Shaping a minibinder against WD repeat-containing protein 7

A tryptophan, set in a strand near a cysteine, marked one side of the site on WD repeat-containing protein 7 from Endopterygota. A 63-residue minibinder was modelled against this site, pairing its first and fifth strands with strands of the target. All structures and outcomes came from computation, and none from experiment.

Target sequence: MTAGTSLVVPIVLWGRIAPTHCISCIYLSRDQKTLVTGCYDGQICLWQVDPETLKMTPRCLLVGHTAPIMCLSRASVIMEQNFIVSSSESGEMCTWDLVDGKCREAVKLSSVHTQMLPYVSAGGEDVRLFCSGYYPEVLVMDPFSLEVLFTLSSRVHPDWISALHVLRPAKRKGRFYVHTS

Starting binder: GIQKVKILVFYVDEDGEDRVAEKDSEIDLDEEVQTVIVPLPDRKVKVTFYVNPHNITVKWEVV

The two are predicted to dock like this:
Amino acid sequence: MTAGTSLVVPIVLWGRIAPTHCISCIYLSRDQKTLVTGCYDGQICLWQVDPETLKMTPRCLLVGHTAPIMCLSRASVIMEQNFIVSSSESGEMCTWDLVDGKCREAVKLSSVHTQMLPYVSAGGEDVRLFCSGYYPEVLVMDPFSLEVLFTLSSRVHPDWISALHVLRPAKRKGRFYVHTS
Amino acid sequence: GIQKVKILVFYVDEDGEDRVAEKDSEIDLDEEVQTVIVPLPDRKVKVTFYVNPHNITVKWEVV
Repeated sequence: MTAGTSLVVPIVLWGRIAPTHCISCIYLSRDQKTLVTGCYDGQICLWQVDPETLKMTPRCLLVGHTAPIMCLSRASVIMEQNFIVSSSESGEMCTWDLVDGKCREAVKLSSVHTQMLPYVSAGGEDVRLFCSGYYPEVLVMDPFSLEVLFTLSSRVHPDWISALHVLRPAKRKGRFYVHTS
Repeated sequence: GIQKVKILVFYVDEDGEDRVAEKDSEIDLDEEVQTVIVPLPDRKVKVTFYVNPHNITVKWEVV
């Protein structure tokens, strides 16, 4: 890095990770054709996955976050929708349209998420992000508006709060299911 | 506003060595689209910056 104000843009012409692009999290689209990697520098890379050869080709970089990408989640329930949510160490959140690479919604919260788990209501199509991190509550968010819909606290102990806590790194092993990317 | 950029293009040469091409440039954040050419020994990489309301999208193609 020369000047401290320069934006570094690491471009990889083939399926290798640039030495300066330290992956902090990943997301694979439901159709398995798009891989998304978040970097400790706040950049997000979109990769095209060739299903025949399994070759990954980087397509573009999404520059907007100014802090490490802590987690990525899908924003919709169906494979034909190409929207994801990213959250950074500074509380930044963005909802990205993967087709054109545009950030459709951006907010900055005081709450830093280290995990976002998408759940869909029975019989519905609405995704709700159950977020946890450097705060004591669980925040339930709308992935498109990036609004906090409601907060779950220690004074409320429904069964799904217990399941969410089992998935957190601070809990002992209790692997009931795995949300994989 | 003017944003200084350092473009690093990582590639593999004919002998299988990992290489990086560097290009220092500037983009005007008030311009919606700007292109920078990064020369490699046997080809060029056209790098396009799209300045959107909330982000910058960077795309490239080998020419």

Each trial made two swaps in the parent sequence, meaning the best design up to that point. Residues belong to the binder unless assigned to the target.

Trial 1 combined K6E and V58F. K6, in the first strand, shared backbone hydrogen bonds with target L7 and V9, while V58, in the fifth, paired with target L61 and touched target V9. The predicted verdict for binding was severe impairment. No reliable bound arrangement emerged. Phenylalanine may have crowded the space between the strands, although the charge reversal could also have contributed.

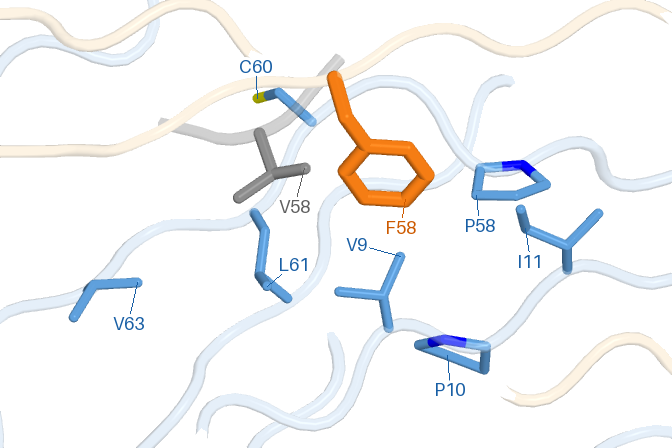
V58F near target V9, I11, L61 and V63, with the old side chain gray, the new one orange and target residues blue. These views use one predicted model apiece and draw its polar contacts as dashes; some don't hold up in repeat predictions, and the text doesn't count them.

Trial 2 introduced K6H and L8I into the first strand. Beside the pairing made by K6, L8 bonded to the backbone of target V9 and I11 and touched target V8. This variant was predicted to be a stronger binder, and it became the parent sequence. The pairing survived and H6 added a backbone hydrogen bond to target S6, although position 8 lost target V8 and F10 lost target A18. Isoleucine favors strands and may have steadied this one, but neither swap was tested alone.

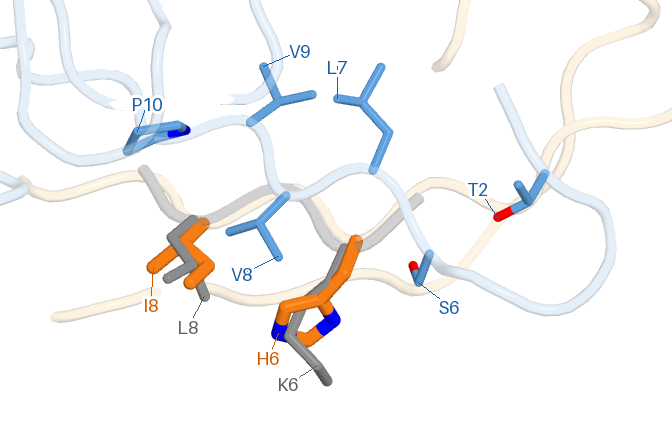
L8I and K6H beside target S6, L7, V8 and V9.

Trial 3 paired H54N with N55G. The loop residue H54 lay against target C103 and A106. N55, opening the fifth strand, touched target W96 and C103 and hydrogen-bonded to the backbone of target G101 and C103. The variant was expected to lose much of its affinity. It could not be placed with confidence, plausibly because glycine has no side chain to make those bonds and loosens the backbone.

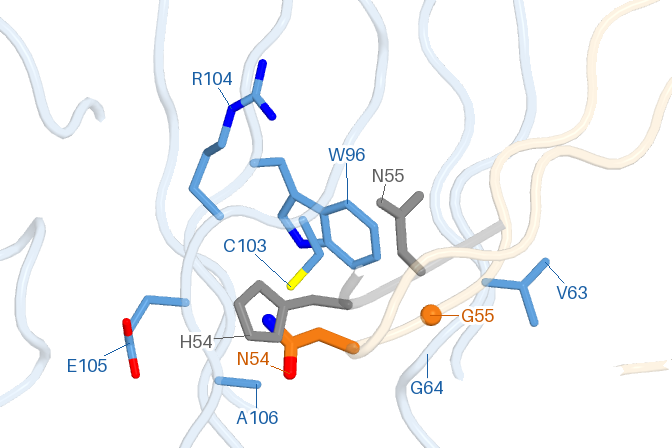
H54N and N55G near target W96, C103 and A106.

Trial 4 made I56F and T57Q in the fifth strand. I56 paired with target V63 and touched target M1, while T57 rested on target G101 and bonded to its backbone. With these swaps, the computed verdict was a large impairment. The model found no dependable complex. Both swaps replaced compact, beta-branched residues with longer ones, which may have disturbed a close-fitting strand.

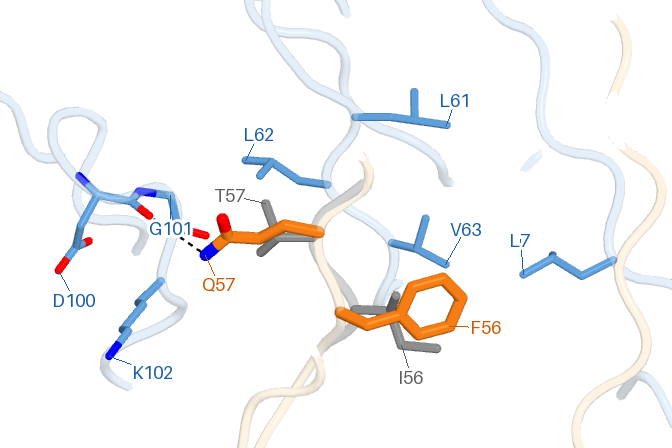
T57Q and I56F near target L61, V63 and G101.

Trial 5 brought in L40Y and W60M. L40, in the third strand, only grazed target L13, whereas W60, in the fifth, spread across target I11, P58, R59, C60 and L61. The variant was modelled as a far weaker binder. Y40 made no lasting contact, and M60 reached only target I11 and L61, pairing with the backbone of the latter. A slender methionine probably could not cover the surface that the indole ring had.

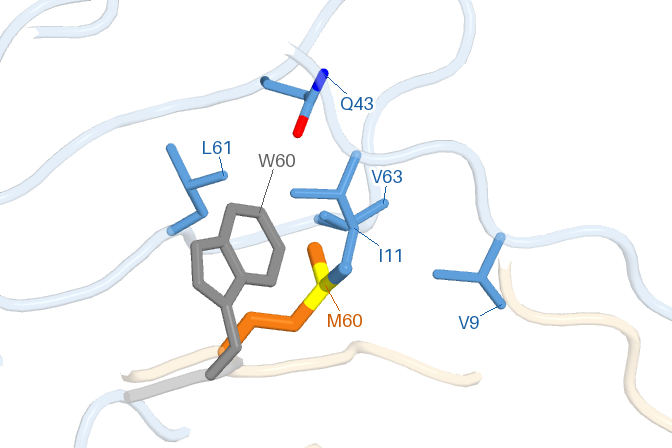
W60M near target V9, I11 and L61, with the old binder laid onto the new pose.

Trial 6 combined Y11H and L29P. Y11, in the first strand, brushed target L13 and W14, and the loop residue L29 had no regular partner on the target. The variant was predicted to keep roughly the same affinity, and it was not carried forward. H11 lay against target L13, while P29 stayed out of the interface. Both positions seemed peripheral enough to tolerate the change.

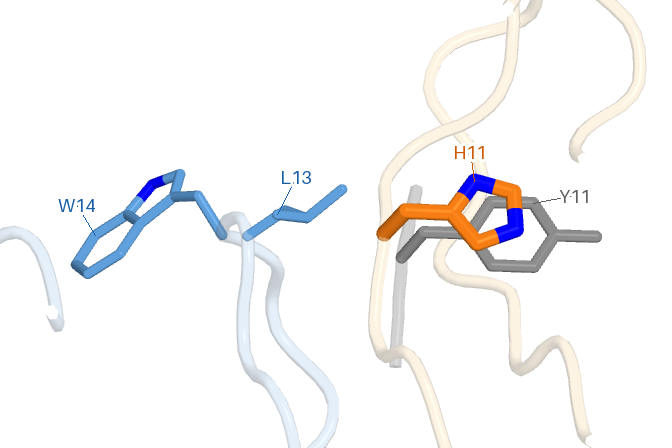
Y11H beside target L13 and W14.

Trial 7 introduced H6V and D18W. H6 made backbone hydrogen bonds to target S6, L7 and V9. D18, in the second strand, had formed a salt bridge with target R16 in the starting design but had no stable contact in this parent. The predicted verdict was a sharp impairment. No trustworthy complex resulted, and the earlier contacts did not explain why, since valine can make the same backbone bonds.

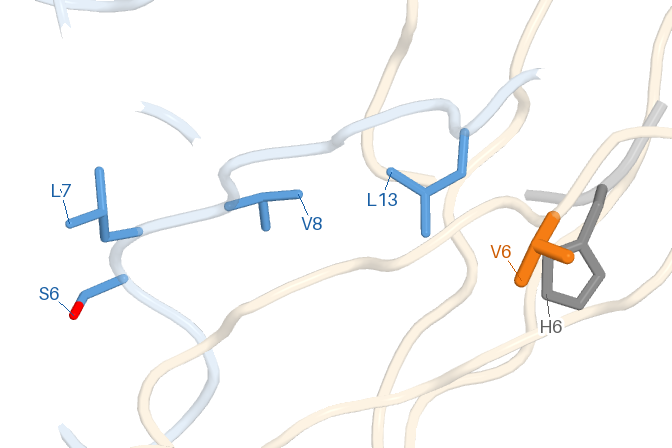
H6V near target S6, L7 and V8.

Trial 8 made N52W and H54L. N52, in the fourth strand, touched target K102, and H54 touched target C103 and A106. The variant was computed to be a weaker binder. W52 still met target K102, while L54 kept target C103 and traded target A106 for E105. Greasy side chains may have been poorly suited to this charged stretch of the target.

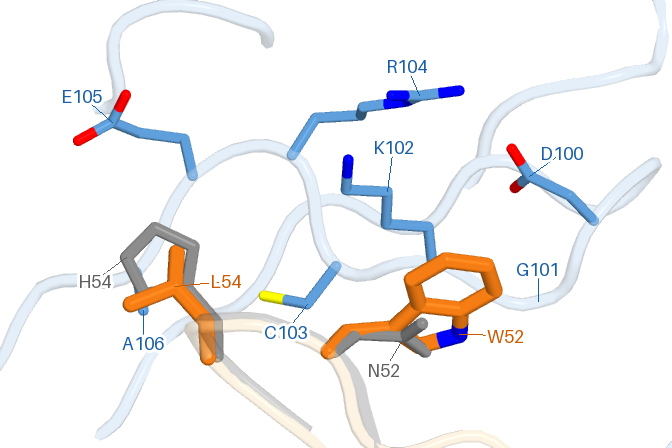
H54L and N52W beside target K102, C103, E105 and A106.

Trial 9 paired F10Y with H54K. F10, in the first strand, lay on target P10 and V12 and paired with target I11 and L13, while H54 again met target C103 and A106. The variant was expected to gain affinity, and both swaps entered the parent sequence. Y10 preserved the contacts of phenylalanine, and K54 lay along target C103, R104 and E105. A flexible, positive side chain may have suited the neighborhood of the glutamate, though no salt bridge appeared and the tyrosine could have shared the credit.

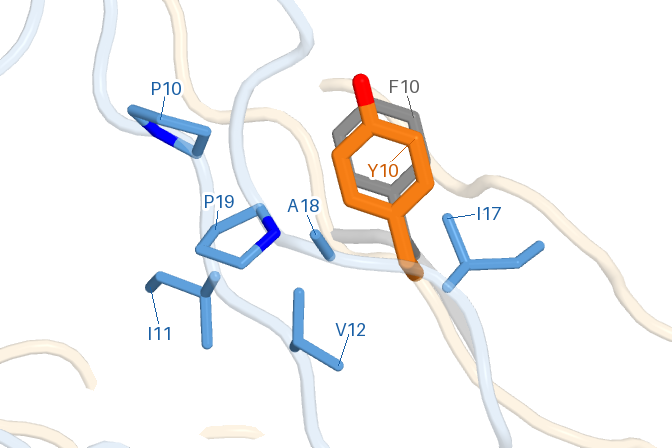
F10Y near target P10, V12, I17 and P19.

Trial 10 introduced K4Y and F49Y. K4, in the first strand, touched target S6 and paired with target L7, and F49, in the fourth, touched target V9. The modelled verdict was essentially no change, so the parent stayed. Y4 kept the contacts of lysine, but Y49 lost target V9, and Q3 and I56 lost target M1. New contacts from V5, I8 and V9 to target V9, V8 and I11, respectively, may have compensated.

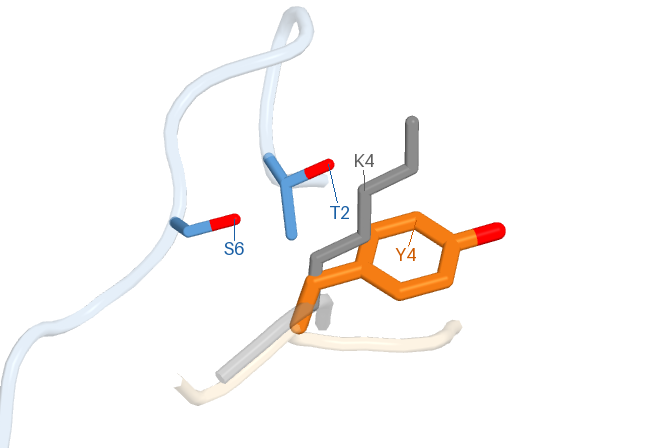
K4Y beside target T2 and S6.

Trial 11 combined K4T and H6S. Both old residues engaged target S6 and paired with the target strand, and H6 now also touched target V8. The variant was predicted to be about equally effective, and it was set aside. T4 behaved like lysine, while the serine at position 6 retained only the pairing with target L7 and V9, and I56 lost target M1. The backbone apparently did most of the work here.

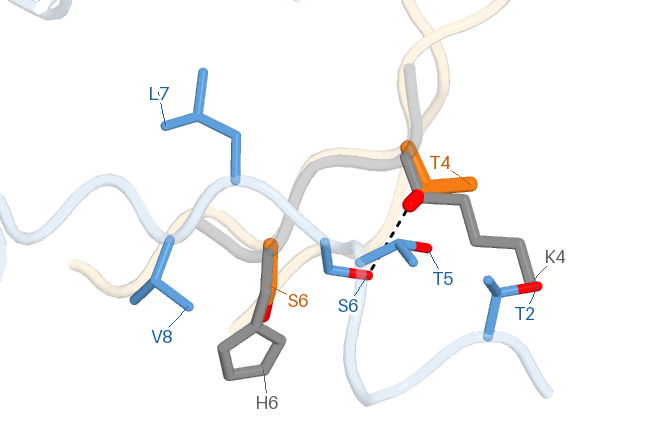
H6S and K4T beside target S6, L7 and V8.

Trial 12 made K54Y and V58S. K54 lay along target C103, R104 and E105, and V58 paired with target L61. The variant was expected to suffer a large loss of affinity. Its position on the target was left uncertain. Together with trial 1, this suggested that position 58 needed a compact, nonpolar strand former, although a second swap clouded both cases.

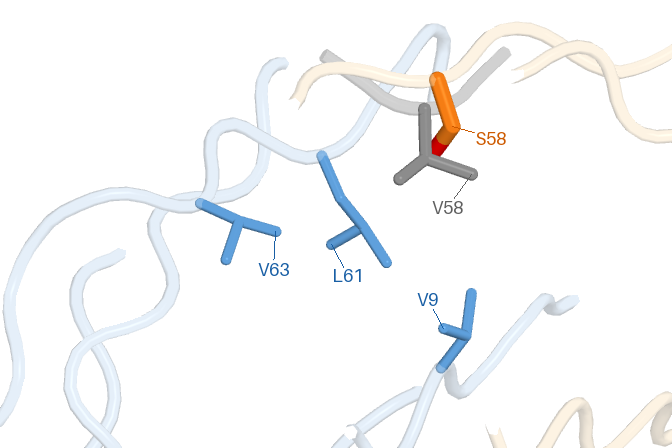
V58S near target V9, L61 and V63, with the variant laid onto the earlier design's pose.

Trial 13 introduced E31K in a loop and K46E in the fourth strand. Neither old residue had a persistent target contact. The predicted verdict was improvement, and this became the parent sequence. The new residues also stayed clear of the target, and Q3 lost target M1, so contacts did not explain the gain. Relocating charge without changing its total may have helped the binder's own fold.

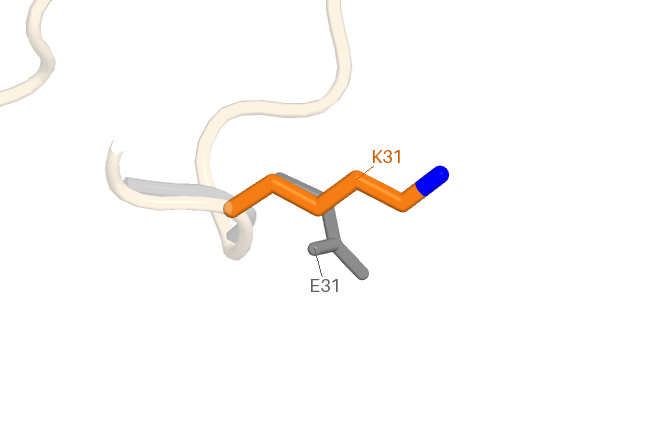
E31K, with no target residue close enough to be drawn.

Trial 14 paired H6I with W60Q. H6 bonded to the backbone of target L7 and V9, while W60 covered target I11 and P58 through L61 and hydrogen-bonded to the backbone of target P58. The variant was computed to be a much weaker binder. I6 kept its pairing and touched target S6 and V8, but Q60, like methionine earlier, reached only target I11 and L61. The binder shifted: E32 gained a salt bridge to target K102 and Y50 met target D100 and K102, while N52, K54 and N55 lost target K102, C103 and W96, respectively. Removal of the indole was again the likely cause.

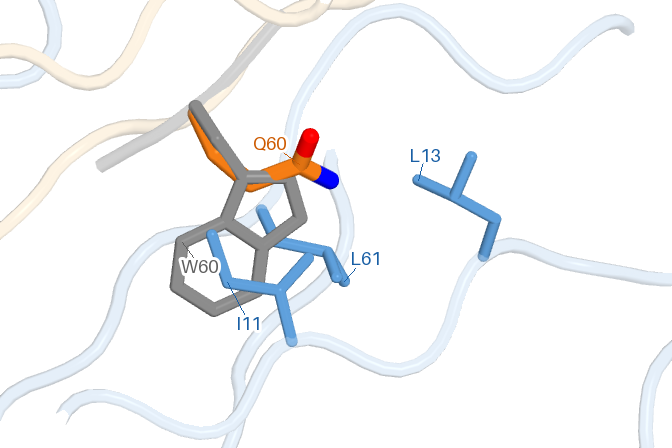
W60Q near target I11, L13 and L61, with the old binder laid onto the new pose.

Trial 15 combined F49Q and N55D. F49 touched target V9, and N55 lay against target W96 and C103 while bonding to the backbone of target G101 and C103. The variant was predicted to lose a great deal of affinity. No credible docking remained. Aspartate, like glycine, lacks the amide that can donate hydrogen bonds to backbone carbonyls, though glutamine at position 49 may also have weakened the nonpolar packing.

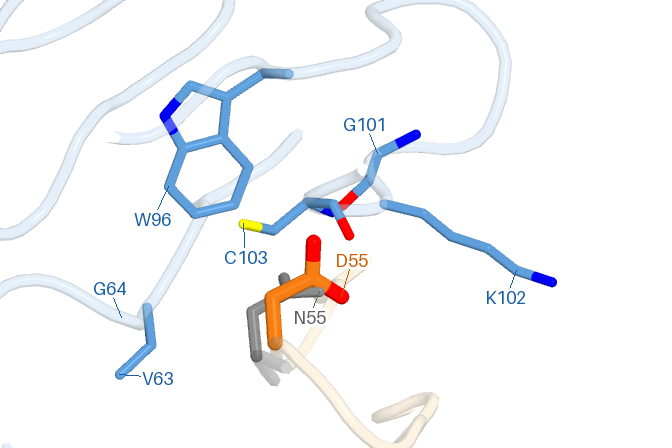
N55D near target W96, G101 and C103, with the variant laid onto the earlier design's pose.

The best design was that of trial 13, carrying K6H, L8I, F10Y, E31K, K46E and H54K. It was predicted to bind far better than the start, with a confidently modelled interface in which Y10 also reached target W14, I17, P19 and T20.

Final binder: GIQKVHIIVYYVDEDGEDRVAEKDSEIDLDKEVQTVIVPLPDRKVEVTFYVNPKNITVKWEVV

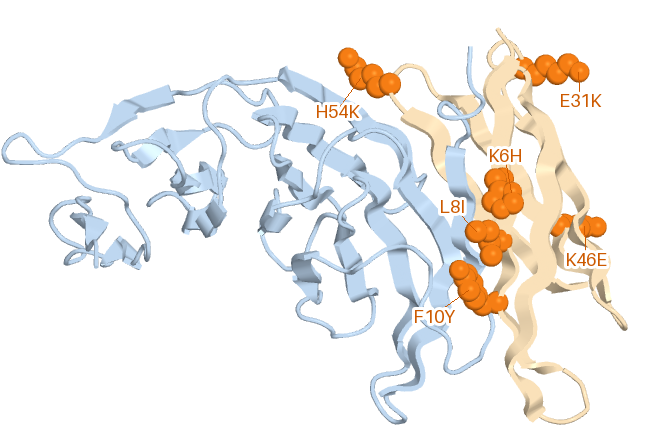
The final complex, with the target pale blue, the binder pale orange and side chains that differ from the start shown as orange spheres.

The predictions favored a binder that paired with two target strands: positions 4, 6, 8 and 10 along target L7 to W14, and positions 56 and 58 along target V63 and L61. Position 4 accepted varied side chains, and position 6 accepted histidine or serine. The preferred design had isoleucine at 8, an aromatic ring at 10, and lysine at 54 beside target C103 to E105.

Because swaps came in pairs, each single preference remained an inference. The strongest were for tryptophan at 60, covering target I11 and P58 to L61, and asparagine at 55, bonding to the backbone beside target W96. Compact, beta-branched residues were favored from 56 to 58. The changes to avoid were shrinking W60, removing the amide of N55, placing a bulky or polar residue at 58, and making 52 and 54 hydrophobic together.